# Shaping a minibinder for a ribosomal subunit interface protein

The target is the ribosomal subunit interface protein from Formosa.

Target sequence: MELQFEYVNIPKNNYFEYLAEEHLNPLAKKFPIVIEAKVLFKVENTSVNIDNVCLINLKTKESSIVVEAHETSIEQAIHKTSKSLENELQNTYKNN

The binder is an 83-residue miniprotein that starts as: PDIEEIVEDLDGDELEEFAEDRDLTEDEAGQIAFAIAEEAQEEKKRRGGRLSRRQRRKIRVLLRVFPSSARRILRYFGFRLRN

Predicted complex (target, then binder):
């Protein structure tokens, strides 16, 4: 599976990339239709909090799936987007 | 603070004390384990496949204080572990 990473307002972090690989590689094995993913990590400052964002654009042979999560840490955002992707893939490609 | 910089400067006894003084989350434990495993792999490359005594001790402490995270991450880097 091909992975590309982008960072907005946060420096590159090899641990975040490791976590994304740990979550996404099993999905690619489970759903062979998956070709690649673009993973964006972003930090947004608001007047009331800091928002940690993970956005994943997952390309399949048929379409693209985009999921996004806003959490209190990048690690949690990775976990939540990965779970959303798994749910979307299961609903689309496993059963009806 | 940058956990990678902090753990790079610690020895095994200091690492154990650091872990005892804090109530670390699973994500923090993973970040610590990843930093130490990455450091160990880089040193192994510089030293022709050898780990220093310092690095081996840090890995043993990791396996004691964060066994689940340490085993997962060390395997990711290709270190051999007992079951």

The site joins two stretches of the target. One runs from loop residue Asn13 into a helix bearing Asn14, Tyr15, Phe16, Tyr18 and Glu22. The other runs from Ser73 into a helix beginning with Ile74, Glu75 and Gln76, near strand residue Asn52.

None of these binders has been made or tested, so every structure and outcome is a computed prediction. Each round applies substitutions to the best design so far, and only improvements carry forward.

## Round 1: D2T and Y76H

The starting binder has no reliable placement on the target, so its loop residue Asp2 and helix 5 residue Tyr76 have no assignable contacts. Can D2T with Y76H be regarded as beneficial for engagement?

Yes, the pair is predicted to be beneficial, and both stay. The binder now settles with His76 against target Tyr18, while Thr2 makes no lasting contact. Location suggests that His76 matters, but neither substitution is tried alone.

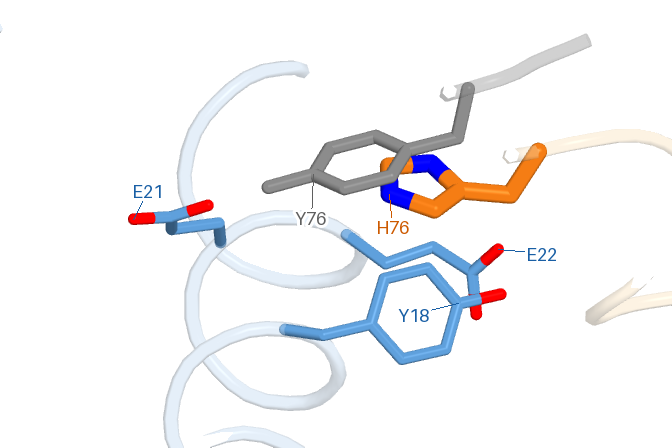
Y76H, with the old side chain gray, the new one orange, and target Tyr18, Glu21 and Glu22 blue. Throughout, dashed lines are the polar contacts of just the one model drawn; the text goes by what most predictions agree on, which may be fewer bonds.

## Round 2: F34Y, R72K and I73W

Binder Phe34, in helix 3, rests against target Asn14, Tyr15 and Tyr18. In helix 5, Arg72 forms salt bridges with target Glu22 and Glu75, and Ile73 touches target Tyr15. Is binding lost with F34Y, R72K and I73W?

Yes, predicted binding declines sharply, and no dependable placement remains. The added hydroxyl and bulky tryptophan may crowd the target's tyrosines, though the three effects cannot be separated.

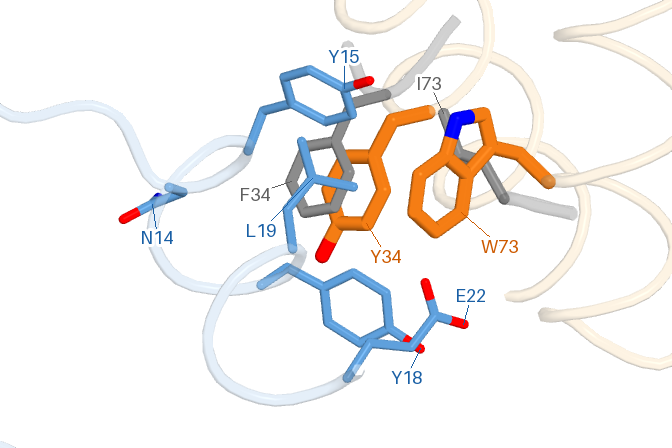
F34Y and I73W near target Asn14, Tyr15 and Tyr18.

## Round 3: D27L and F34I

Binder Asp27, in helix 3, nestles against target Phe16, Ser73 and Ile74 and hydrogen-bonds to the backbone of Ile74 and Glu75. Phe34 covers the target's tyrosines. Does binding drop with D27L and F34I?

Yes, it drops steeply in the prediction, and the docking becomes uncertain. Leucine's side chain cannot form hydrogen bonds and isoleucine has no ring, so either could be responsible.

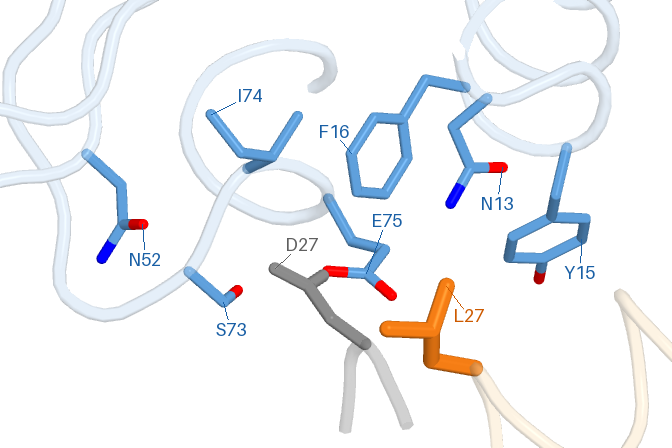
D27L near target Phe16, Ser73, Ile74 and Glu75.

## Round 4: D27N

Asparagine resembles binder Asp27, which grips the target backbone, but carries no charge. Is D27N likely to make the binder stickier?

No, it is predicted to be far less sticky, with no settled position. Target Ile74 and Glu75 begin a helix, where exposed backbone NH groups favor a negative partner. A neutral amide probably serves them less well.

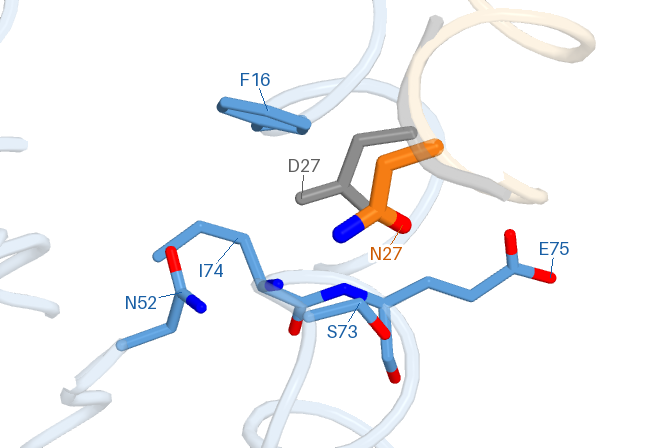
D27N laid onto the earlier pose, near target Ser73, Ile74 and Glu75.

## Round 5: Q31Y

Binder Gln31, in helix 3, hydrogen-bonds to target Asn13 and lies against both it and Tyr15. Does binding get worse or better with Q31Y?

Worse, according to the prediction, and the binder's position becomes unclear. A rigid ring may fit poorly where the slender, flexible amide sits.

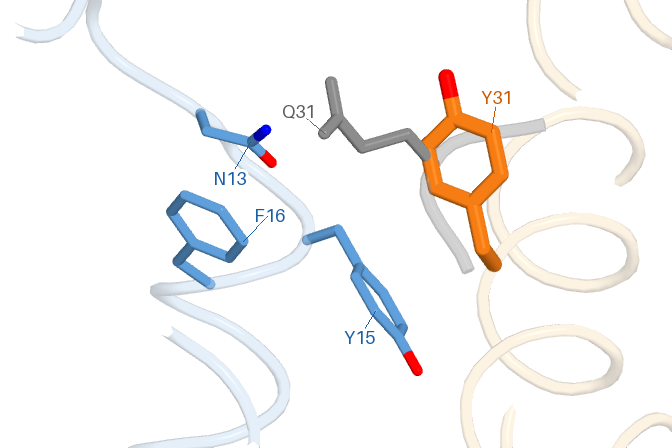
Q31Y near target Asn13, Tyr15 and Phe16.

## Round 6: F34V and H76E

Binder Phe34 and His76 both touch target Tyr18. Could F34V with H76E give a tighter hold?

No, the computed hold is much looser, without a clear binding mode. Valine offers less surface than phenylalanine, and glutamate brings negative charge toward target Glu21 and Glu22. Both may contribute.

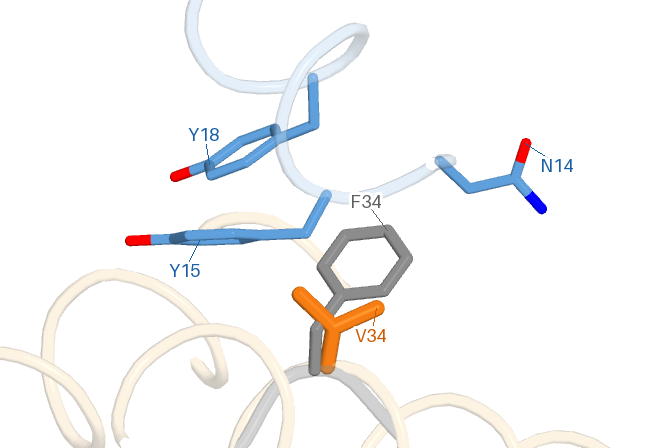
F34V laid onto the earlier pose, near target Asn14, Tyr15 and Tyr18.

## Round 7: D27M

Besides bonding to the backbone, binder Asp27 touches the target's hydrophobic Phe16 and Ile74. Can D27M be regarded as beneficial?

No, it is predicted to be highly detrimental, leaving no trustworthy docking. Hydrophobic contact apparently cannot replace the carboxylate's hydrogen bonds.

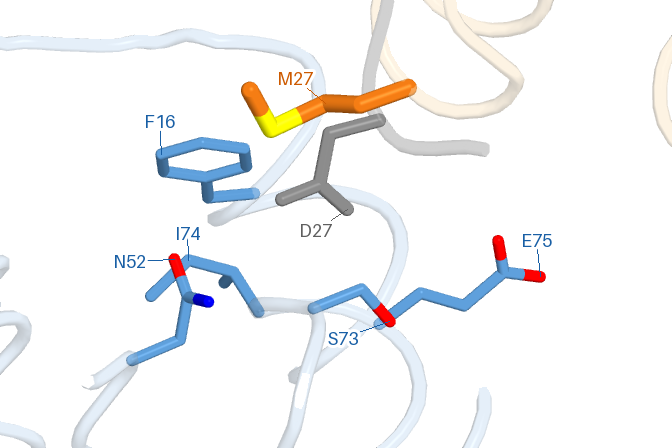
D27M near target Phe16, Ile74 and Glu75.

## Round 8: A33L and H76R

Binder Ala33, in helix 3, has no stable target contact, while His76 leans on target Tyr18. Is binding lost with A33L and H76R?

Yes, modelled binding declines, and the placement turns unreliable. Leucine might disturb the binder's own packing, or arginine might suit Tyr18 less well.

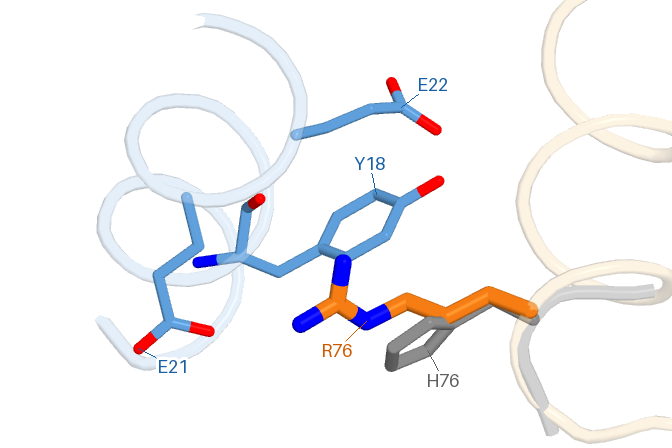
H76R laid onto the earlier pose, near target Tyr18, Glu21 and Glu22.

## Round 9: S69K

Binder Ser69, in helix 5, makes no consistent contact with the target. Does binding drop with S69K?

No, predicted binding climbs, and S69K is kept. Lys69 forms a salt bridge with target Glu75, although binder Glu26 loses a hydrogen bond to target Ser73. Lysine's reach and positive charge probably outweigh that loss.

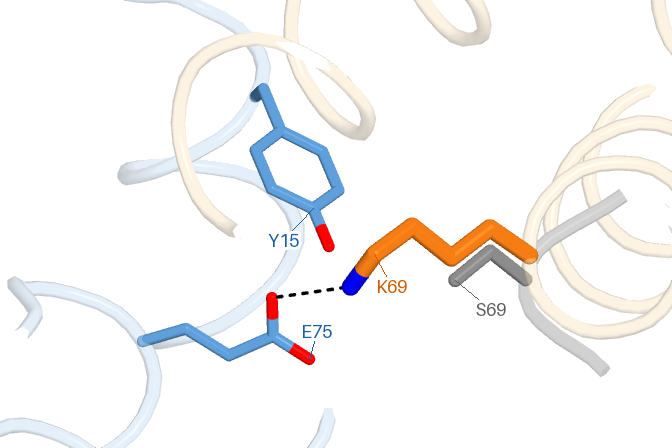
S69K near target Tyr15 and Glu75.

## Round 10: D27S and F34I

Binder Asp27 still holds the target backbone, and Phe34 still meets target Asn14, Tyr15 and Tyr18. Are D27S and F34I likely to make the binder stickier?

No, it is expected to be much less sticky, and it cannot be placed with confidence. Serine is short and neutral, while isoleucine lacks a flat face, so both contact points may suffer.

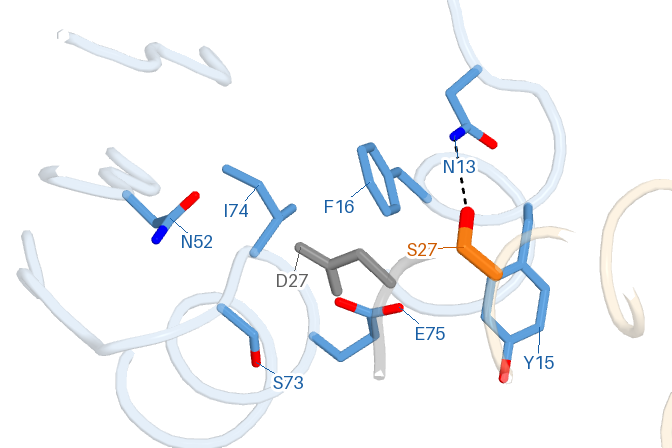
D27S near target Phe16, Ser73, Ile74 and Glu75.

## Round 11: H76M

The ring of binder His76 lies against target Tyr18. Does binding get worse or better with H76M?

Much worse, the prediction says, with no well-defined complex. A flexible chain seems a poor replacement for the compact, polar ring.

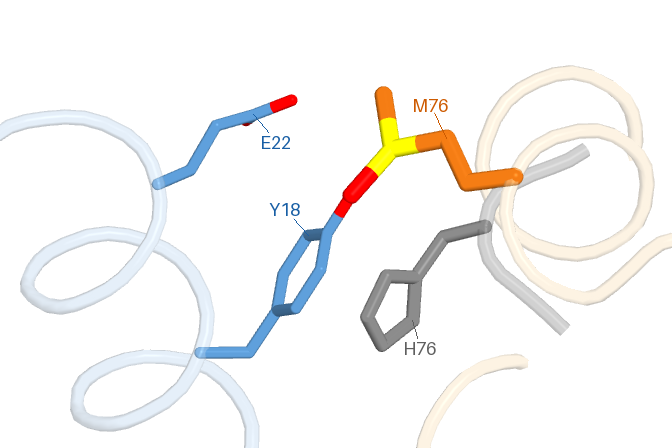
H76M near target Tyr18 and Glu22.

## Round 12: E26K

Binder Glu26, in helix 3, hydrogen-bonds to target Gln76 and presses against the like-charged Glu75. Could E26K give a tighter hold?

No, the modelled hold is looser. Lys26 only grazes target Glu75, and binder Asp27 stops packing against target Ile74. Binder Glu38 gains a hydrogen bond to target Asn14, and binder Arg72 a salt bridge to target Glu22. The lost contacts may outweigh these gains and the relief from repulsion.

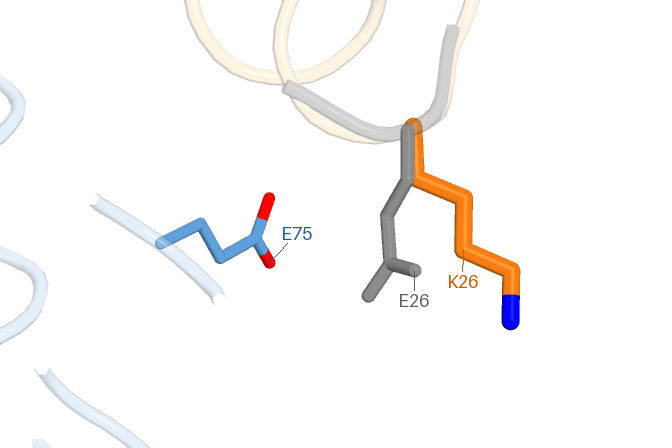
E26K near target Glu75, with the old binder laid onto the new pose.

## Round 13: H76R

Binder His76 touches target Tyr18, close to acidic residues. Can H76R alone be regarded as beneficial?

No, it is computed to be strongly detrimental. Arg76 keeps the Tyr18 contact and adds a salt bridge to target Glu21, while binder Glu26 stops packing against target Glu75. These contacts do not explain so large a decline.

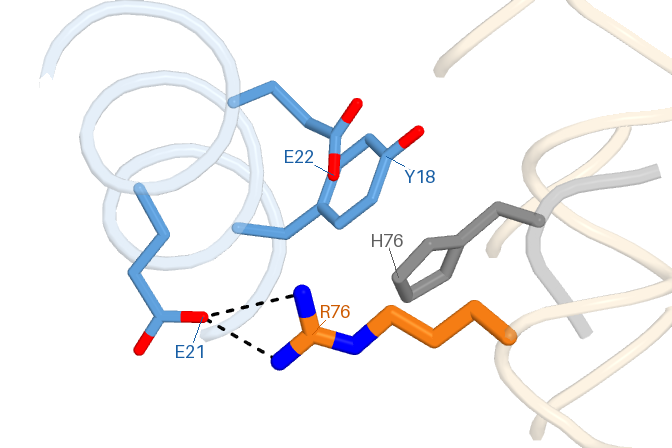
H76R near target Tyr18, Glu21 and Glu22.

## Round 14: K69V and H76Y

Binder Lys69 pairs with target Glu75, and His76 meets target Tyr18. Is binding lost with K69V and H76Y?

Yes, predicted binding declines. Tyr76 still lies against Tyr18, but Val69 merely brushes target Tyr15, and binder Glu26 loses its bond to target Gln76. The missing salt bridge is a plausible cause, though the restored tyrosine may share the blame.

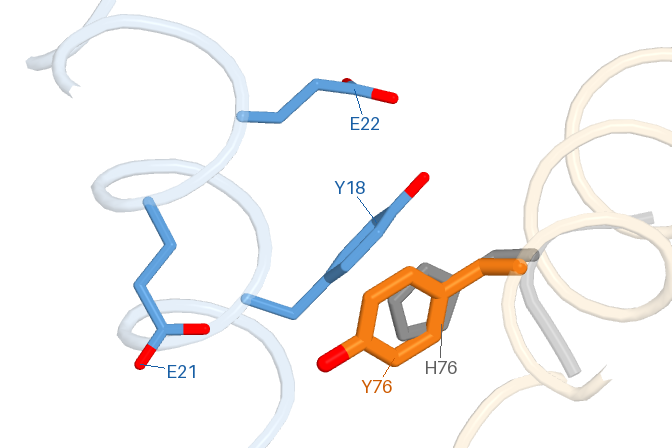
H76Y near target Tyr18, Glu21 and Glu22.

## Round 15: D27S and F34H

Binder Asp27 bonds to the start of a target helix, and Phe34 covers the target's tyrosines. Does binding drop with D27S and F34H?

Yes, computed binding drops heavily, and no convincing placement survives. Histidine keeps a ring, but a smaller, more polar one. Losing Asp27 could be enough by itself, judging from rounds 4 and 7.

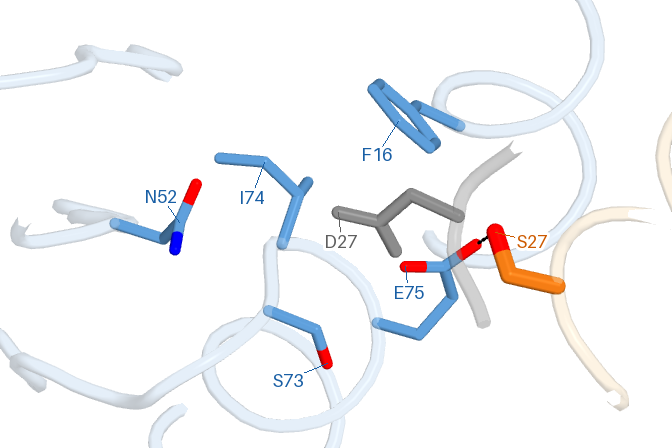
D27S near target Ser73, Ile74 and Glu75.

## Round 16: F34T and I73M

Binder Phe34 and Ile73 both contact target Tyr15 and Tyr18. Are F34T and I73M likely to make the binder stickier?

No, it is predicted to be far less sticky, with uncertain docking despite an intact Asp27. Small, polar threonine and flexible methionine probably make a poorer cover for the two rings.

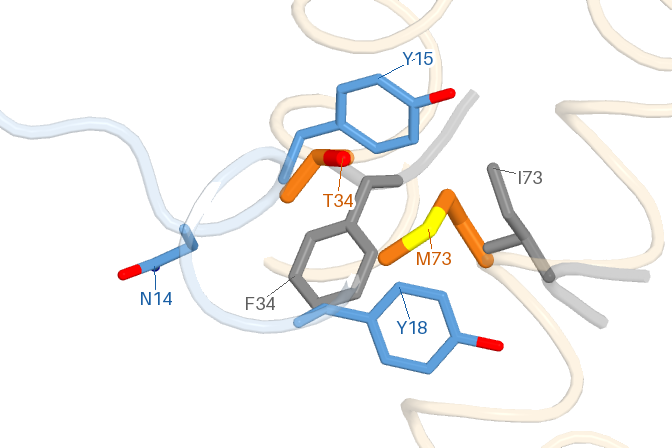
F34T and I73M near target Asn14, Tyr15 and Tyr18.

## Round 17: I6E, E26K and Q55M

Binder Ile6 in helix 1 and Gln55 in helix 4 have no lasting target contacts, while Glu26 meets target Glu75 and Gln76. Does binding get worse or better with I6E, E26K and Q55M?

Better, by prediction, and all three carry forward. Lys26 skims target Ser73, Glu75 and Gln76, Glu6 and Met55 make no stable contact, and binder Glu4 gains a hydrogen bond to target Asn13. Since E26K alone fares worse, the gain seems to need one or both companions, perhaps through a shift in helix 1.

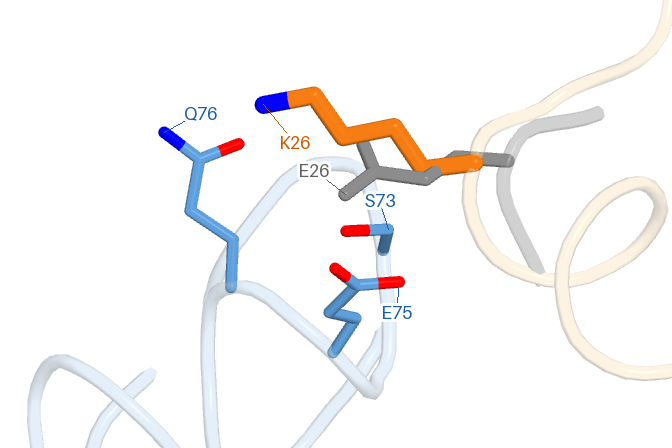
E26K near target Ser73, Glu75 and Gln76.

## Round 18: K58R

Binder Lys58, in helix 4, has no regular partner on the target. Could K58R give a tighter hold?

Yes, the predicted hold is tighter, and K58R stays. Arg58 has no regular partner there either, so the contacts leave this gain unexplained.

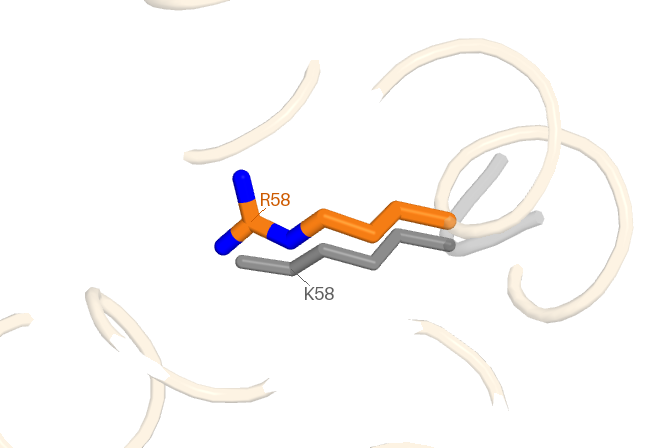
K58R, with no target residue close enough to draw.

## Round 19: K26E, I73L and H76F

Binder Lys26 lightly touches target Ser73, Glu75 and Gln76. Ile73 meets target Tyr15 and Tyr18, and His76 meets the latter. Can K26E, I73L and H76F be regarded as beneficial?

No, together they are predicted to be very detrimental. Glu26 hydrogen-bonds to target Ser73 and Gln76 but again sits against the negative Glu75, and binder Glu4 loses its bond to target Asn13. Leu73 and Phe76 keep the tyrosine contacts. Repulsion, the lost bond or subtler changes in fit could each contribute.

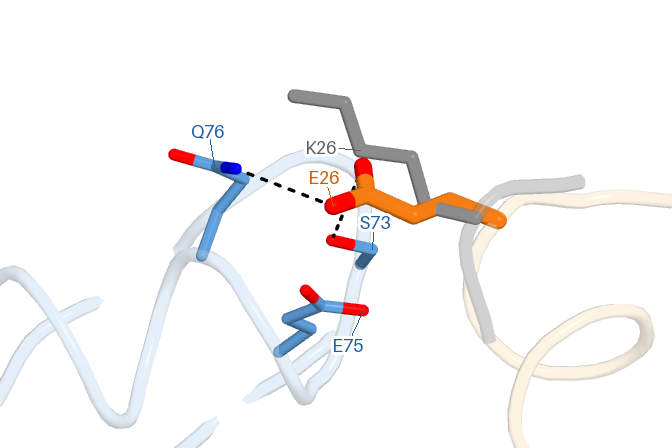
K26E near target Ser73, Glu75 and Gln76.

## The resulting design

The best design overall comes from round 18. It carries D2T, I6E, E26K, Q55M, K58R, S69K and Y76H, and is predicted to bind far better than the start, with a confidently modelled interface.

Final sequence: PTIEEEVEDLDGDELEEFAEDRDLTKDEAGQIAFAIAEEAQEEKKRRGGRLSRRMRRRIRVLLRVFPSKARRILRHFGFRLRN

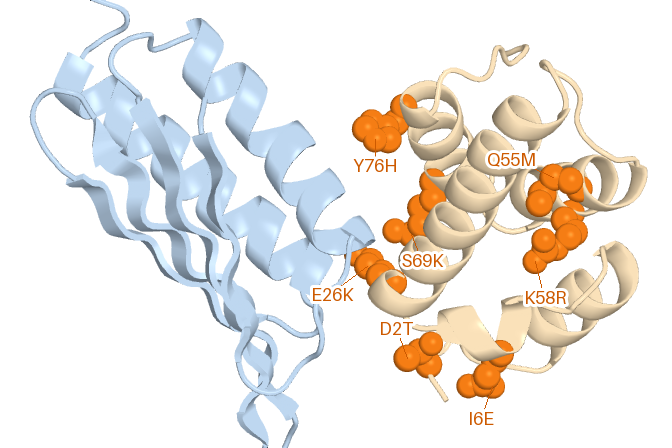
The final complex, with the target pale blue, the binder pale orange, and side chains that differ from the start as orange spheres.

## What does this target want from a binder?

The predictions favor an interface carried by binder helices 3 and 5. The clearest preference is aspartate at position 27, bonding to the backbone of target Ile74 and Glu75. Even asparagine is a poor substitute.

Around target Tyr15 and Tyr18, they favor aromatic Phe34, branched hydrophobic Ile73 and the compact ring of His76, although positions 34 and 73 are only ever changed alongside others. They also favor slender Gln31 beside target Asn13 and a long, positive Lys69 reaching target Glu75. Binder Glu4 adds a hydrogen bond to target Asn13, while Lys26 is favored only in combination.

The predictions argue against removing the charge at binder position 27, putting a bulky ring at 31, or disturbing the side chains that cover the tyrosines. An extra salt bridge is no guarantee: Lys69 and Arg76 each form one, yet only Lys69 improves predicted binding.